Scientist: How does an antibody grip a surface where charged side chains, small greasy patches and exposed backbone lie side by side? That is the problem at this site on a type II toxin-antitoxin system HicA family toxin.

The target is: MPKLGPISLRVFIARMKKFGFAGPHQEGKHPYMVKETVTLTVPNPHDGEISQDLLIRLLRQAGITRAEWMNWEG

The starting antibody Fv is: VH: QVQLVQSGAEVKKPGSSVKVSCKASGYTFSINAISWVRQAPGQGLEYLGIIIIIVDKANYNEKFKGRVTITADKSTSTAYMELSSLRSEDTAVYYCARSTHDDDGTLTAMDVWGQGTMVTVSS VL: DVVMTQSPLSLPVTLGQPASISCRSSQSIPEDSPYSGLYWFQQRPGQSPRRLIYKFSNRDSGVPDRFSGSGSGTDFTLKISRVEAEDVGVYYCMQLQGSRMTFGQGTKLEIK

A model of the two together, with the target as the first chain:
Amino acid sequence: MPKLGPISLRVFIARMKKFGFAGPHQEGKHPYMVKETVTLTVPNPHDGEISQDLLIRLLRQAGITRAEWMNWEG
Amino acid sequence: QVQLVQSGAEVKKPGSSVKVSCKASGYTFSINAISWVRQAPGQGLEYLGIIIIIVDKANYNEKFKGRVTITADKSTSTAYMELSSLRSEDTAVYYCARSTHDDDGTLTAMDVWGQGTMVTVSS
Amino acid sequence: DVVMTQSPLSLPVTLGQPASISCRSSQSIPEDSPYSGLYWFQQRPGQSPRRLIYKFSNRDSGVPDRFSGSGSGTDFTLKISRVEAEDVGVYYCMQLQGSRMTFGQGTKLEIK
Repeated sequence: MPKLGPISLRVFIARMKKFGFAGPHQEGKHPYMVKETVTLTVPNPHDGEISQDLLIRLLRQAGITRAEWMNWEG
Repeated sequence: QVQLVQSGAEVKKPGSSVKVSCKASGYTFSINAISWVRQAPGQGLEYLGIIIIIVDKANYNEKFKGRVTITADKSTSTAYMELSSLRSEDTAVYYCARSTHDDDGTLTAMDVWGQGTMVTVSS
Repeated sequence: DVVMTQSPLSLPVTLGQPASISCRSSQSIPEDSPYSGLYWFQQRPGQSPRRLIYKFSNRDSGVPDRFSGSGSGTDFTLKISRVEAEDVGVYYCMQLQGSRMTFGQGTKLEIK
């Protein structure tokens, strides 16, 4: 099974744009990315890196399967 | 408390336009959405469109092809629906309804509704 | 566009008896997508609609547990296990896919 690695916030945002998410859009204290009616809060990880566990949750929220994510070559 | 308060009833002539307002309070307006629905007398509910406020993007029911415009003003927490080239068939109660996002970021539609605005189109 | 068809359109019920309202969609409604959902609304006489069920089977806060939603694919059902006088009104199913929403025609529930 392919393993999701940690990913930088910058790379995460760039790849989310390739999946059709617009943003980030800053509202109050949080940046958001939006596709259709889905609104995703962009995390602000301590080291600028998104952990595997957080990435799994973000992909589920975005409606992106692990296979779709892993097959995207940026 | 979450509340949507709409503008008052309107009487309009065919061919004119109407703009209905929907003022939101009690929640964060800018990160959520407002949908518009109408109901002709004795009839069912008909979806008009939605605005995703954070990106200022509206999507419309194709039936109203170019006649409906939905906007929002973040500074006043107010959404608007404008319907142009009015016909007698547009006589209806117009509702706004809030759509919010659940823990997964998924929109859950129309959990709070405004009181409705009667628009009467007559000669 | 997706067409939502309700049956029956008129539903007279004896107090205390169960009621069942069917909703059928012209296209399957995915359950595993954040871009889709199936909803039920109640409109009492003279009032704005009120959401009862969101995302297929989730009951809203304050909605009595005698209301339940079920079904998948193209066939959905709202059940009221024991009808009370306050349940009089019109019930609508609605589908959401992306930014498009479509209501059924409504089912008018009345007490015999």

Colleague: Every structure and binding effect here is computed by a structure prediction model, not measured. H: and L: mark the binder's heavy and light chains, and residues without a prefix belong to the target. Numbering runs sequentially along each chain, without an antibody scheme.

Scientist: Does the variant with H:isoleucine 50 to phenylalanine and H:leucine 107 to glutamate bind more tightly than the start?

Colleague: No, far less tightly, by prediction. H:Leu107 in CDR-H3 rests against Thr37, which H:Ile50 in CDR-H2 grazes. The variant cannot be placed reliably, so its contacts are unknown. Added charge or bulk may spoil the nonpolar seat for that threonine.

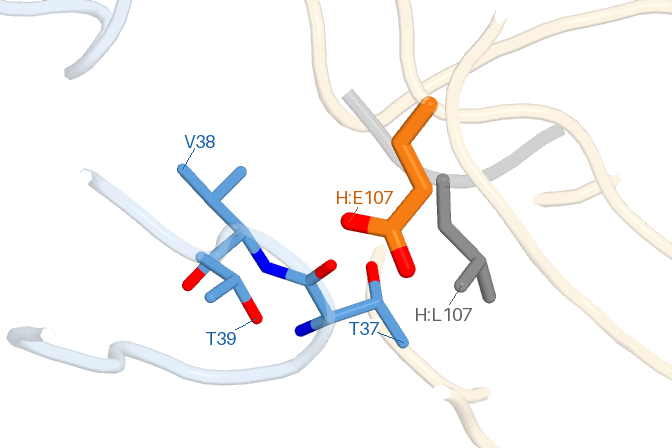
H:leucine 107 to glutamate, overlaid on the earlier pose near Thr37, Val38 and Thr39, with the old side chain gray, the new one orange and target residues blue. Each close-up shows one of several predicted models, with close polar atoms joined by dashes; the text counts only contacts that most of the models share.

Scientist: Is binding worse or better with H:aspartate 104 to glycine and H:threonine 108 to valine?

Colleague: Far better, the model predicts, and both are carried forward. H:Asp104 gives up a salt bridge to Arg60, and the glycine only brushes Gln61. Neither residue at H:108 makes a lasting contact. The contacts don't explain the gain, though either mutation might help CDR-H3 adopt a suitable shape.

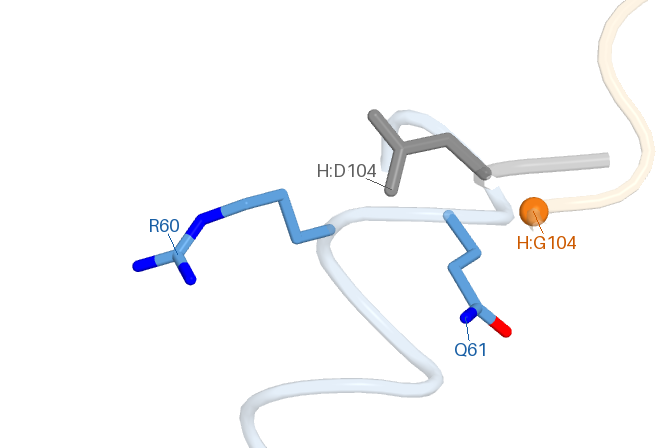
H:aspartate 104 to glycine, with target Arg60 and Gln61.

Scientist: For tighter binding, is it worth synthesizing H:aspartate 103 to tyrosine, H:threonine 106 to serine and L:glycine 98 to lysine together?

Colleague: Likely yes: predicted binding improves, making this the best design so far. L:Lys98 in CDR-L3 keeps glycine's backbone hydrogen bond to Thr37 and now lies against Glu36, whose negative charge may suit it. H:103 still skims Gln61, and H:106 stays off the target. Elsewhere, L:Pro34 gains contact with Gln61, while L:Ser99 loses a backbone hydrogen bond to Glu36. No single mutation can take the credit.

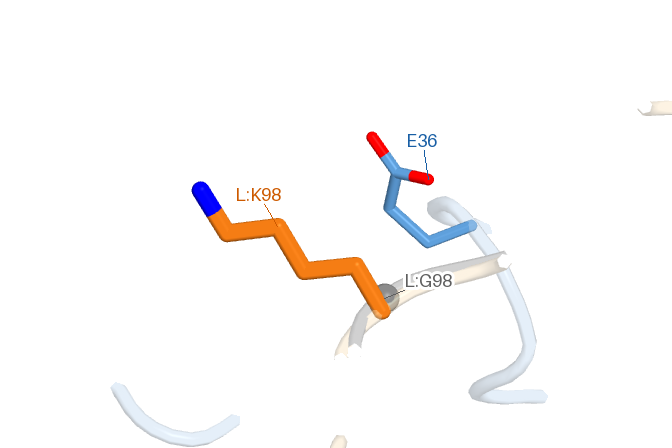
L:glycine 98 to lysine, with target Glu36.

Scientist: Do H:tyrosine 103 to valine and L:glutamine 97 to arginine strengthen binding?

Colleague: Yes, modelled binding strengthens, and both join the best design so far. Valine grazes Gln61 as tyrosine does, neither residue at L:97 steadily engages the target, and H:Ile52 loses its contact with Thr37. None of that accounts for the improvement.

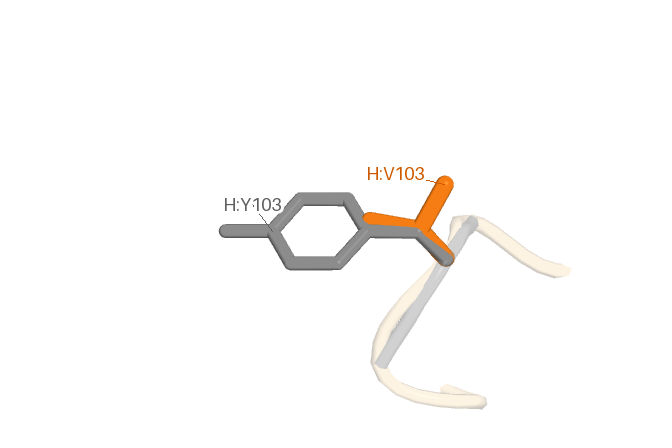
H:tyrosine 103 to valine, with no target residue near enough to draw.

Scientist: Verdict on H:serine 30 to proline with L:proline 34 to threonine?

Colleague: Strongly detrimental in the prediction, with no dependable pose. H:Ser30 in CDR-H1 hydrogen-bonds to Glu27, and L:Pro34 in CDR-L1 sits against Val38 and Gly63. Proline cannot donate serine's hydrogen bond, and threonine lacks the ring that restrains a loop, so either change could be responsible.

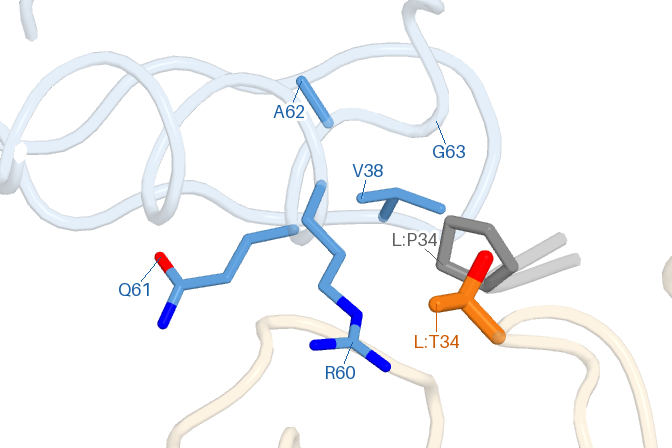
L:proline 34 to threonine, with target Val38 and Arg60 through Gly63.

Scientist: Does the variant with H:isoleucine 31 to proline, H:valine 103 to aspartate and H:serine 106 to glutamine bind more tightly than the best design so far?

Colleague: No, it is predicted to bind less tightly. H:Ile31 leans on Glu27 and Tyr32, and proline loses that contact, although H:Ile54 picks up Glu27. H:103 still brushes Gln61, and H:106 remains disengaged. Lost nonpolar cover for Tyr32 is a plausible cause, but the other mutations may contribute.

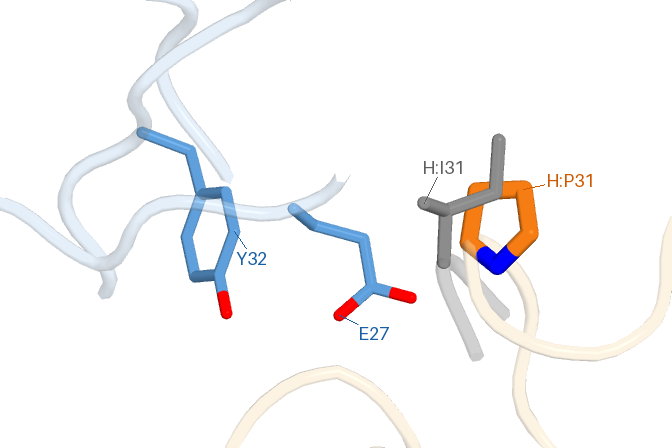
H:isoleucine 31 to proline, with target Glu27 and Tyr32.

Scientist: Is binding worse or better with H:valine 55 to isoleucine, H:glycine 105 to leucine and L:tyrosine 35 to histidine?

Colleague: Far worse, as computed, and the placement becomes uncertain. Beforehand, H:Val55 touches Val34, and H:Gly105 hydrogen-bonds to Thr39, backbone to backbone. L:Tyr35 lies across Lys35, Glu36, Val38 and Ala62 and hydrogen-bonds to Ala62's backbone. Leucine may crowd the backbone pairing, and histidine may be too short to stand in for tyrosine.

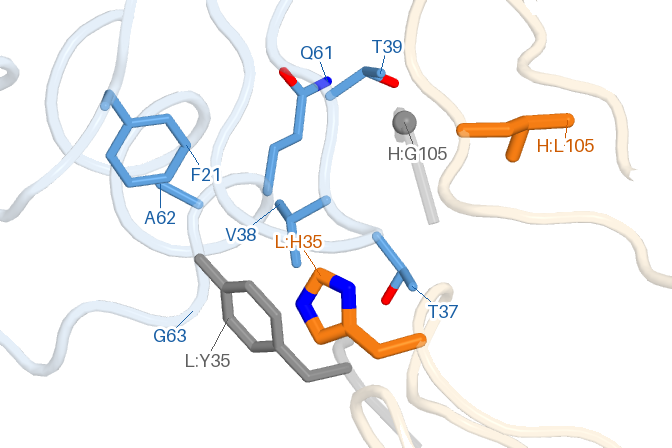
L:tyrosine 35 to histidine and H:glycine 105 to leucine, with target residues including Val38, Thr39 and Ala62.

Scientist: Is H:valine 55 to alanine with H:leucine 107 to tryptophan worth synthesizing?

Colleague: No, it is expected to bind far worse. Alanine shortens the side chain meeting Val34, while tryptophan puts a broad ring where leucine meets Thr37. A gap at one spot or crowding at the other would make sense, but there is no trustworthy structure to tell which.

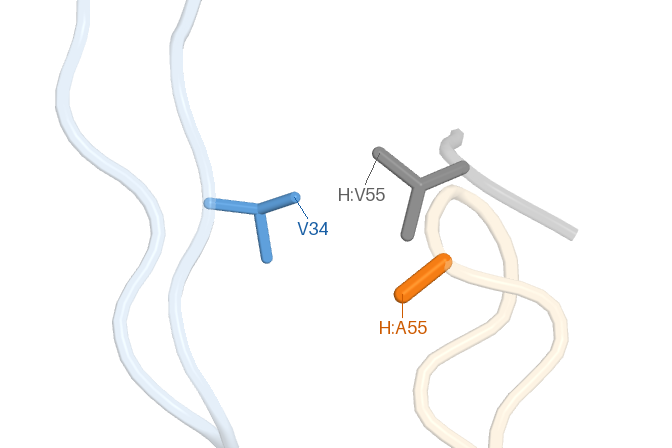
H:valine 55 to alanine, with target Val34.

Scientist: Do L:tyrosine 35 to histidine and L:serine 99 to tyrosine strengthen binding?

Colleague: No, predicted binding gets much weaker, and no clear arrangement emerges. Histidine again replaces the tyrosine that reaches Ala62's backbone. L:Ser99 only skims Glu36 and Thr37, but there may be little room for a ring there.

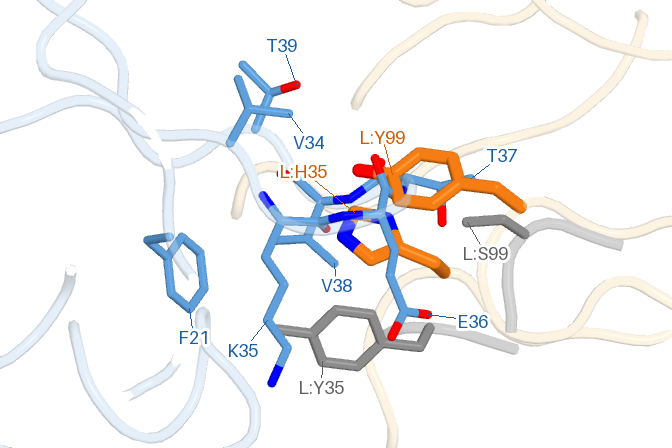
L:tyrosine 35 to histidine and L:serine 99 to tyrosine, overlaid on the earlier pose near target Phe21 and Val34 through Thr39.

Scientist: Verdict on H:glycine 104 to histidine with H:glycine 105 to leucine?

Colleague: Highly detrimental, according to the model, which cannot settle on a complex. The glycines graze Gln61 and pair with Thr39's backbone, respectively. Glycine allows close approaches and unusual backbone angles, and this stretch may need them.

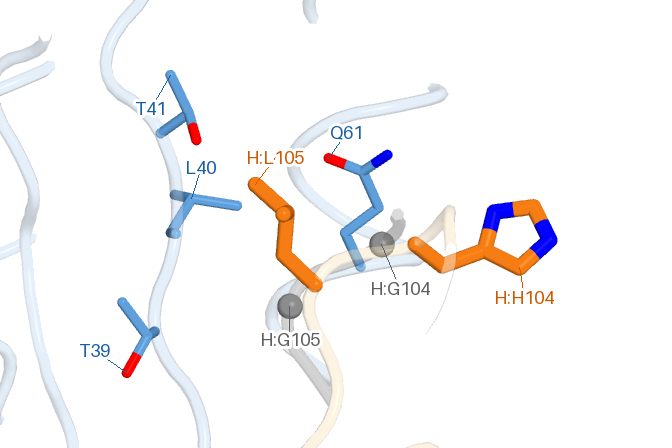
H:glycine 104 to histidine and H:glycine 105 to leucine, overlaid on the earlier pose near target Thr39, Leu40, Thr41 and Gln61.

Scientist: Does the variant with H:isoleucine 31 to proline and L:arginine 97 to glutamine bind more tightly than the best design so far?

Colleague: No, less tightly in the model. Proline again gives up Glu27 and Tyr32 while H:Ile54 gains Glu27, and L:97 has no steady partner either way. The repeated pattern suggests that H:Ile31 matters, although reverting the arginine also undoes part of an earlier improved variant.

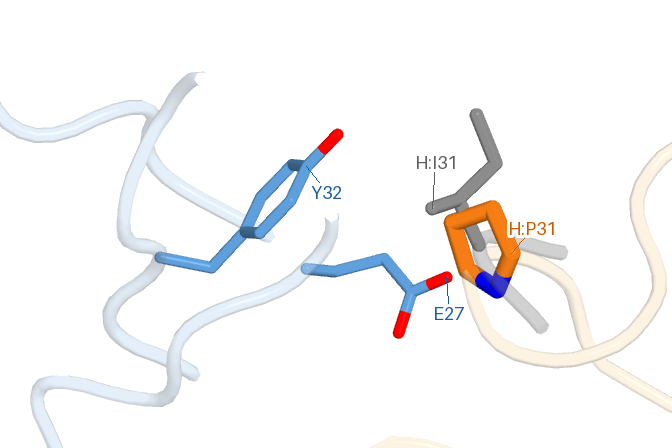
H:isoleucine 31 to proline, beside target Glu27 and Tyr32.

Scientist: Is binding worse or better with H:serine 106 to threonine and L:lysine 98 to glycine?

Colleague: Worse, by prediction. In the best design so far, L:Lys98 only brushes Glu36. Glycine restores a backbone hydrogen bond to Thr37, and H:106 stays out of contact, so the contacts alone don't explain the decline. Lysine's attraction to Glu36 could act without close contact, but its effect isn't separated from serine's.

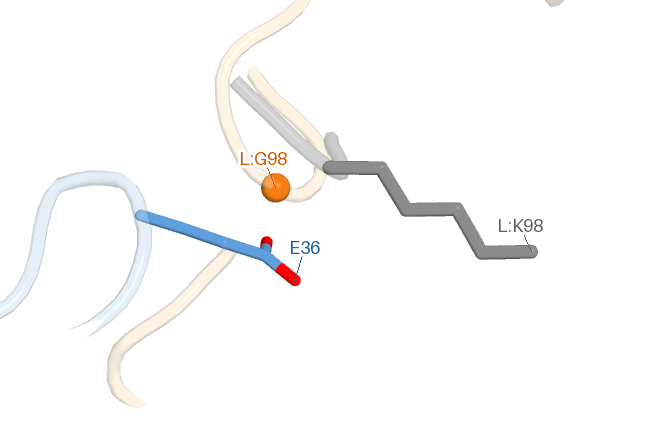
L:lysine 98 to glycine, with target Glu36.

Scientist: Is L:proline 34 to leucine with L:tyrosine 35 to phenylalanine worth making?

Colleague: No, it is predicted to bind far worse, with its position unresolved. Phenylalanine keeps the ring but lacks the hydroxyl that can bond to Ala62's backbone. Leucine replaces the compact proline against Val38 and Gly63, so the hydroxyl's own importance remains an inference.

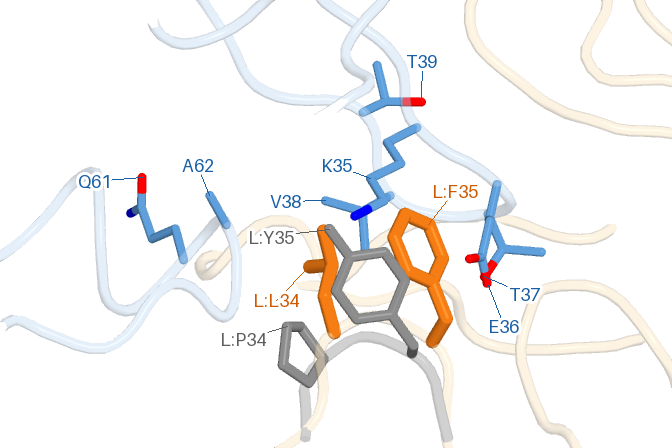
L:proline 34 to leucine and L:tyrosine 35 to phenylalanine, overlaid on the earlier pose near target Lys35 through Thr39, Gln61 and Ala62.

Scientist: Do H:glycine 105 to alanine, H:leucine 107 to tryptophan and L:serine 99 to threonine strengthen binding?

Colleague: No, computed binding weakens sharply, and the new contacts cannot be read with confidence. The original residues meet Thr39's backbone, Thr37 and, lightly, Glu36 and Thr37. Each replacement is larger, so the variant may overfill the space around this loop and strand.

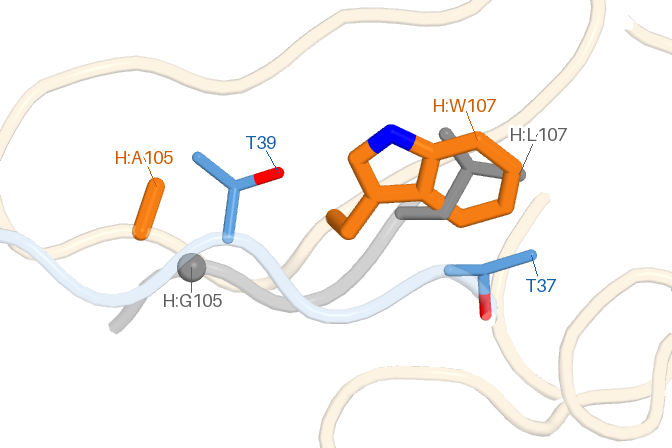
H:glycine 105 to alanine and H:leucine 107 to tryptophan, overlaid on the earlier pose near target Thr37 and Thr39.

Scientist: Verdict on H:histidine 101 to asparagine, H:valine 103 to threonine and H:glycine 105 to glutamine?

Colleague: Very detrimental to predicted binding. Asparagine keeps histidine's contact and hydrogen bond with Thr39 but loses the bond to Thr37's backbone. H:Gln105 rests against Gln61 and lacks glycine's backbone pairing with Thr39, while H:103 loses its faint touch on Gln61. The new side-chain contact, even with H:Ile54 gaining Glu27, seems a poor exchange for bonds to the target's backbone.

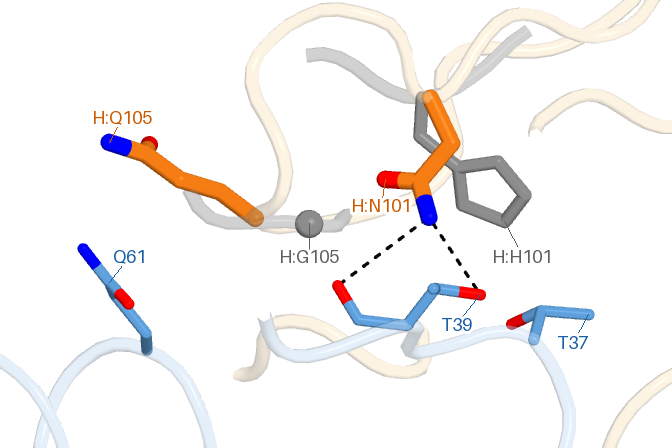
H:histidine 101 to asparagine and H:glycine 105 to glutamine, with target Thr37, Thr39 and Gln61.

Scientist: Does the variant with H:histidine 101 to lysine and H:serine 106 to threonine bind more tightly than the best design so far?

Colleague: No, far less tightly, the model suggests, and it finds no convincing fit. H:His101 bridges Thr37's backbone and Thr39, whereas H:Ser106 has no steady contact. A flexible, charged lysine probably cannot reproduce the ring's hydrogen-bond geometry.

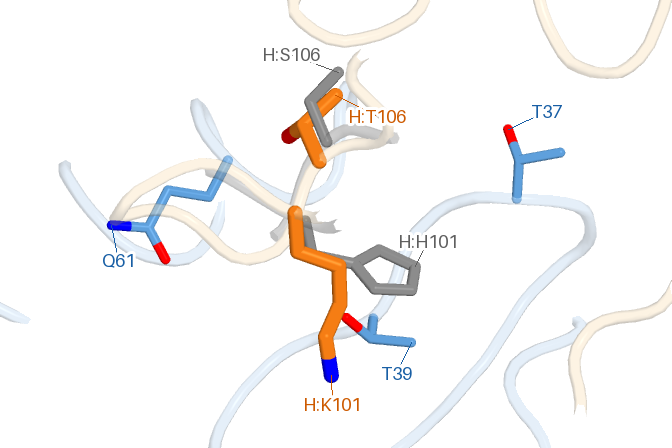
H:histidine 101 to lysine and H:serine 106 to threonine, with target Thr37, Thr39 and Gln61.

Scientist: Is binding worse or better with H:glycine 105 to glutamate and L:proline 34 to leucine?

Colleague: Much worse in the prediction, leaving the complex ill defined. Glutamate adds bulk and charge where glycine pairs with Thr39, and leucine may disturb proline's fit against Val38 and Gly63. Either could account for it.

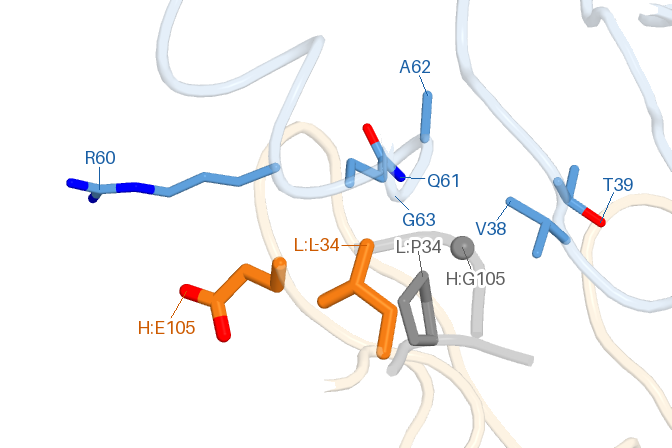
L:proline 34 to leucine and H:glycine 105 to glutamate, with target Val38, Thr39 and Arg60 through Gly63.

Scientist: Is L:proline 34 to leucine with L:serine 99 to arginine worth synthesizing?

Colleague: No, expected binding is far worse, again without a reliable pose. Arginine might look attractive where serine skims Glu36 and Thr37. However, its bulk, or the loss of proline beside Val38 and Gly63, may outweigh any benefit from charge.

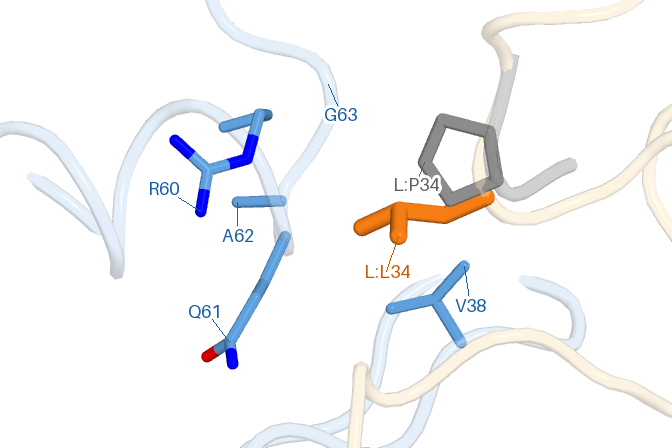
L:proline 34 to leucine, overlaid on the earlier pose near target Val38 and Arg60 through Gly63.

Scientist: Which design comes out best overall?

Colleague: The one carrying H:Val103, H:Gly104, H:Ser106, H:Val108, L:Arg97 and L:Lys98. It is predicted to bind far better than the start, with a confidently modelled interface.

Its sequence is: VH: QVQLVQSGAEVKKPGSSVKVSCKASGYTFSINAISWVRQAPGQGLEYLGIIIIIVDKANYNEKFKGRVTITADKSTSTAYMELSSLRSEDTAVYYCARSTHDVGGSLVAMDVWGQGTMVTVSS VL: DVVMTQSPLSLPVTLGQPASISCRSSQSIPEDSPYSGLYWFQQRPGQSPRRLIYKFSNRDSGVPDRFSGSGSGTDFTLKISRVEAEDVGVYYCMQLRKSRMTFGQGTKLEIK

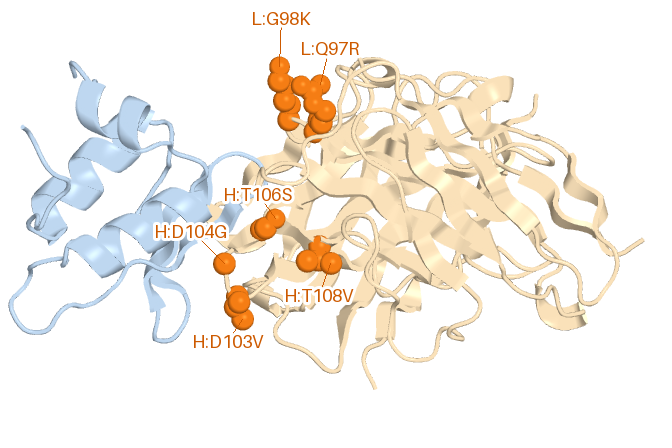
The whole final complex, with the target pale blue, the binder pale orange and side chains that differ from the start as orange spheres.

Scientist: So what does this target want from a binder?

Colleague: The predictions favor a close fit around Thr37, Val38 and Thr39. That means a hydrogen-bonding histidine at H:101, glycine at H:105 for backbone pairing, and an aliphatic leucine at H:107, with compact L:Pro34 and aromatic, hydroxyl-bearing L:Tyr35 reaching toward Gly63 and Ala62. On the other flank, nonpolar H:Ile31, H:Ile54 and H:Val55 cover Tyr32, His25 and Val34, while Glu27 takes a hydrogen bond from H:Ser30 and a salt bridge from framework H:Lys74.

The predicted gains lie around that core, in variants that remove aspartates from CDR-H3 or add positive residues to CDR-L3. Because the mutations come in groups, each position's role is inferred. Still, the predictions favor adjusting those margins while avoiding proline at H:30 or H:31, added bulk or charge at H:105 and H:107, and replacement of H:His101, L:Pro34 or L:Tyr35.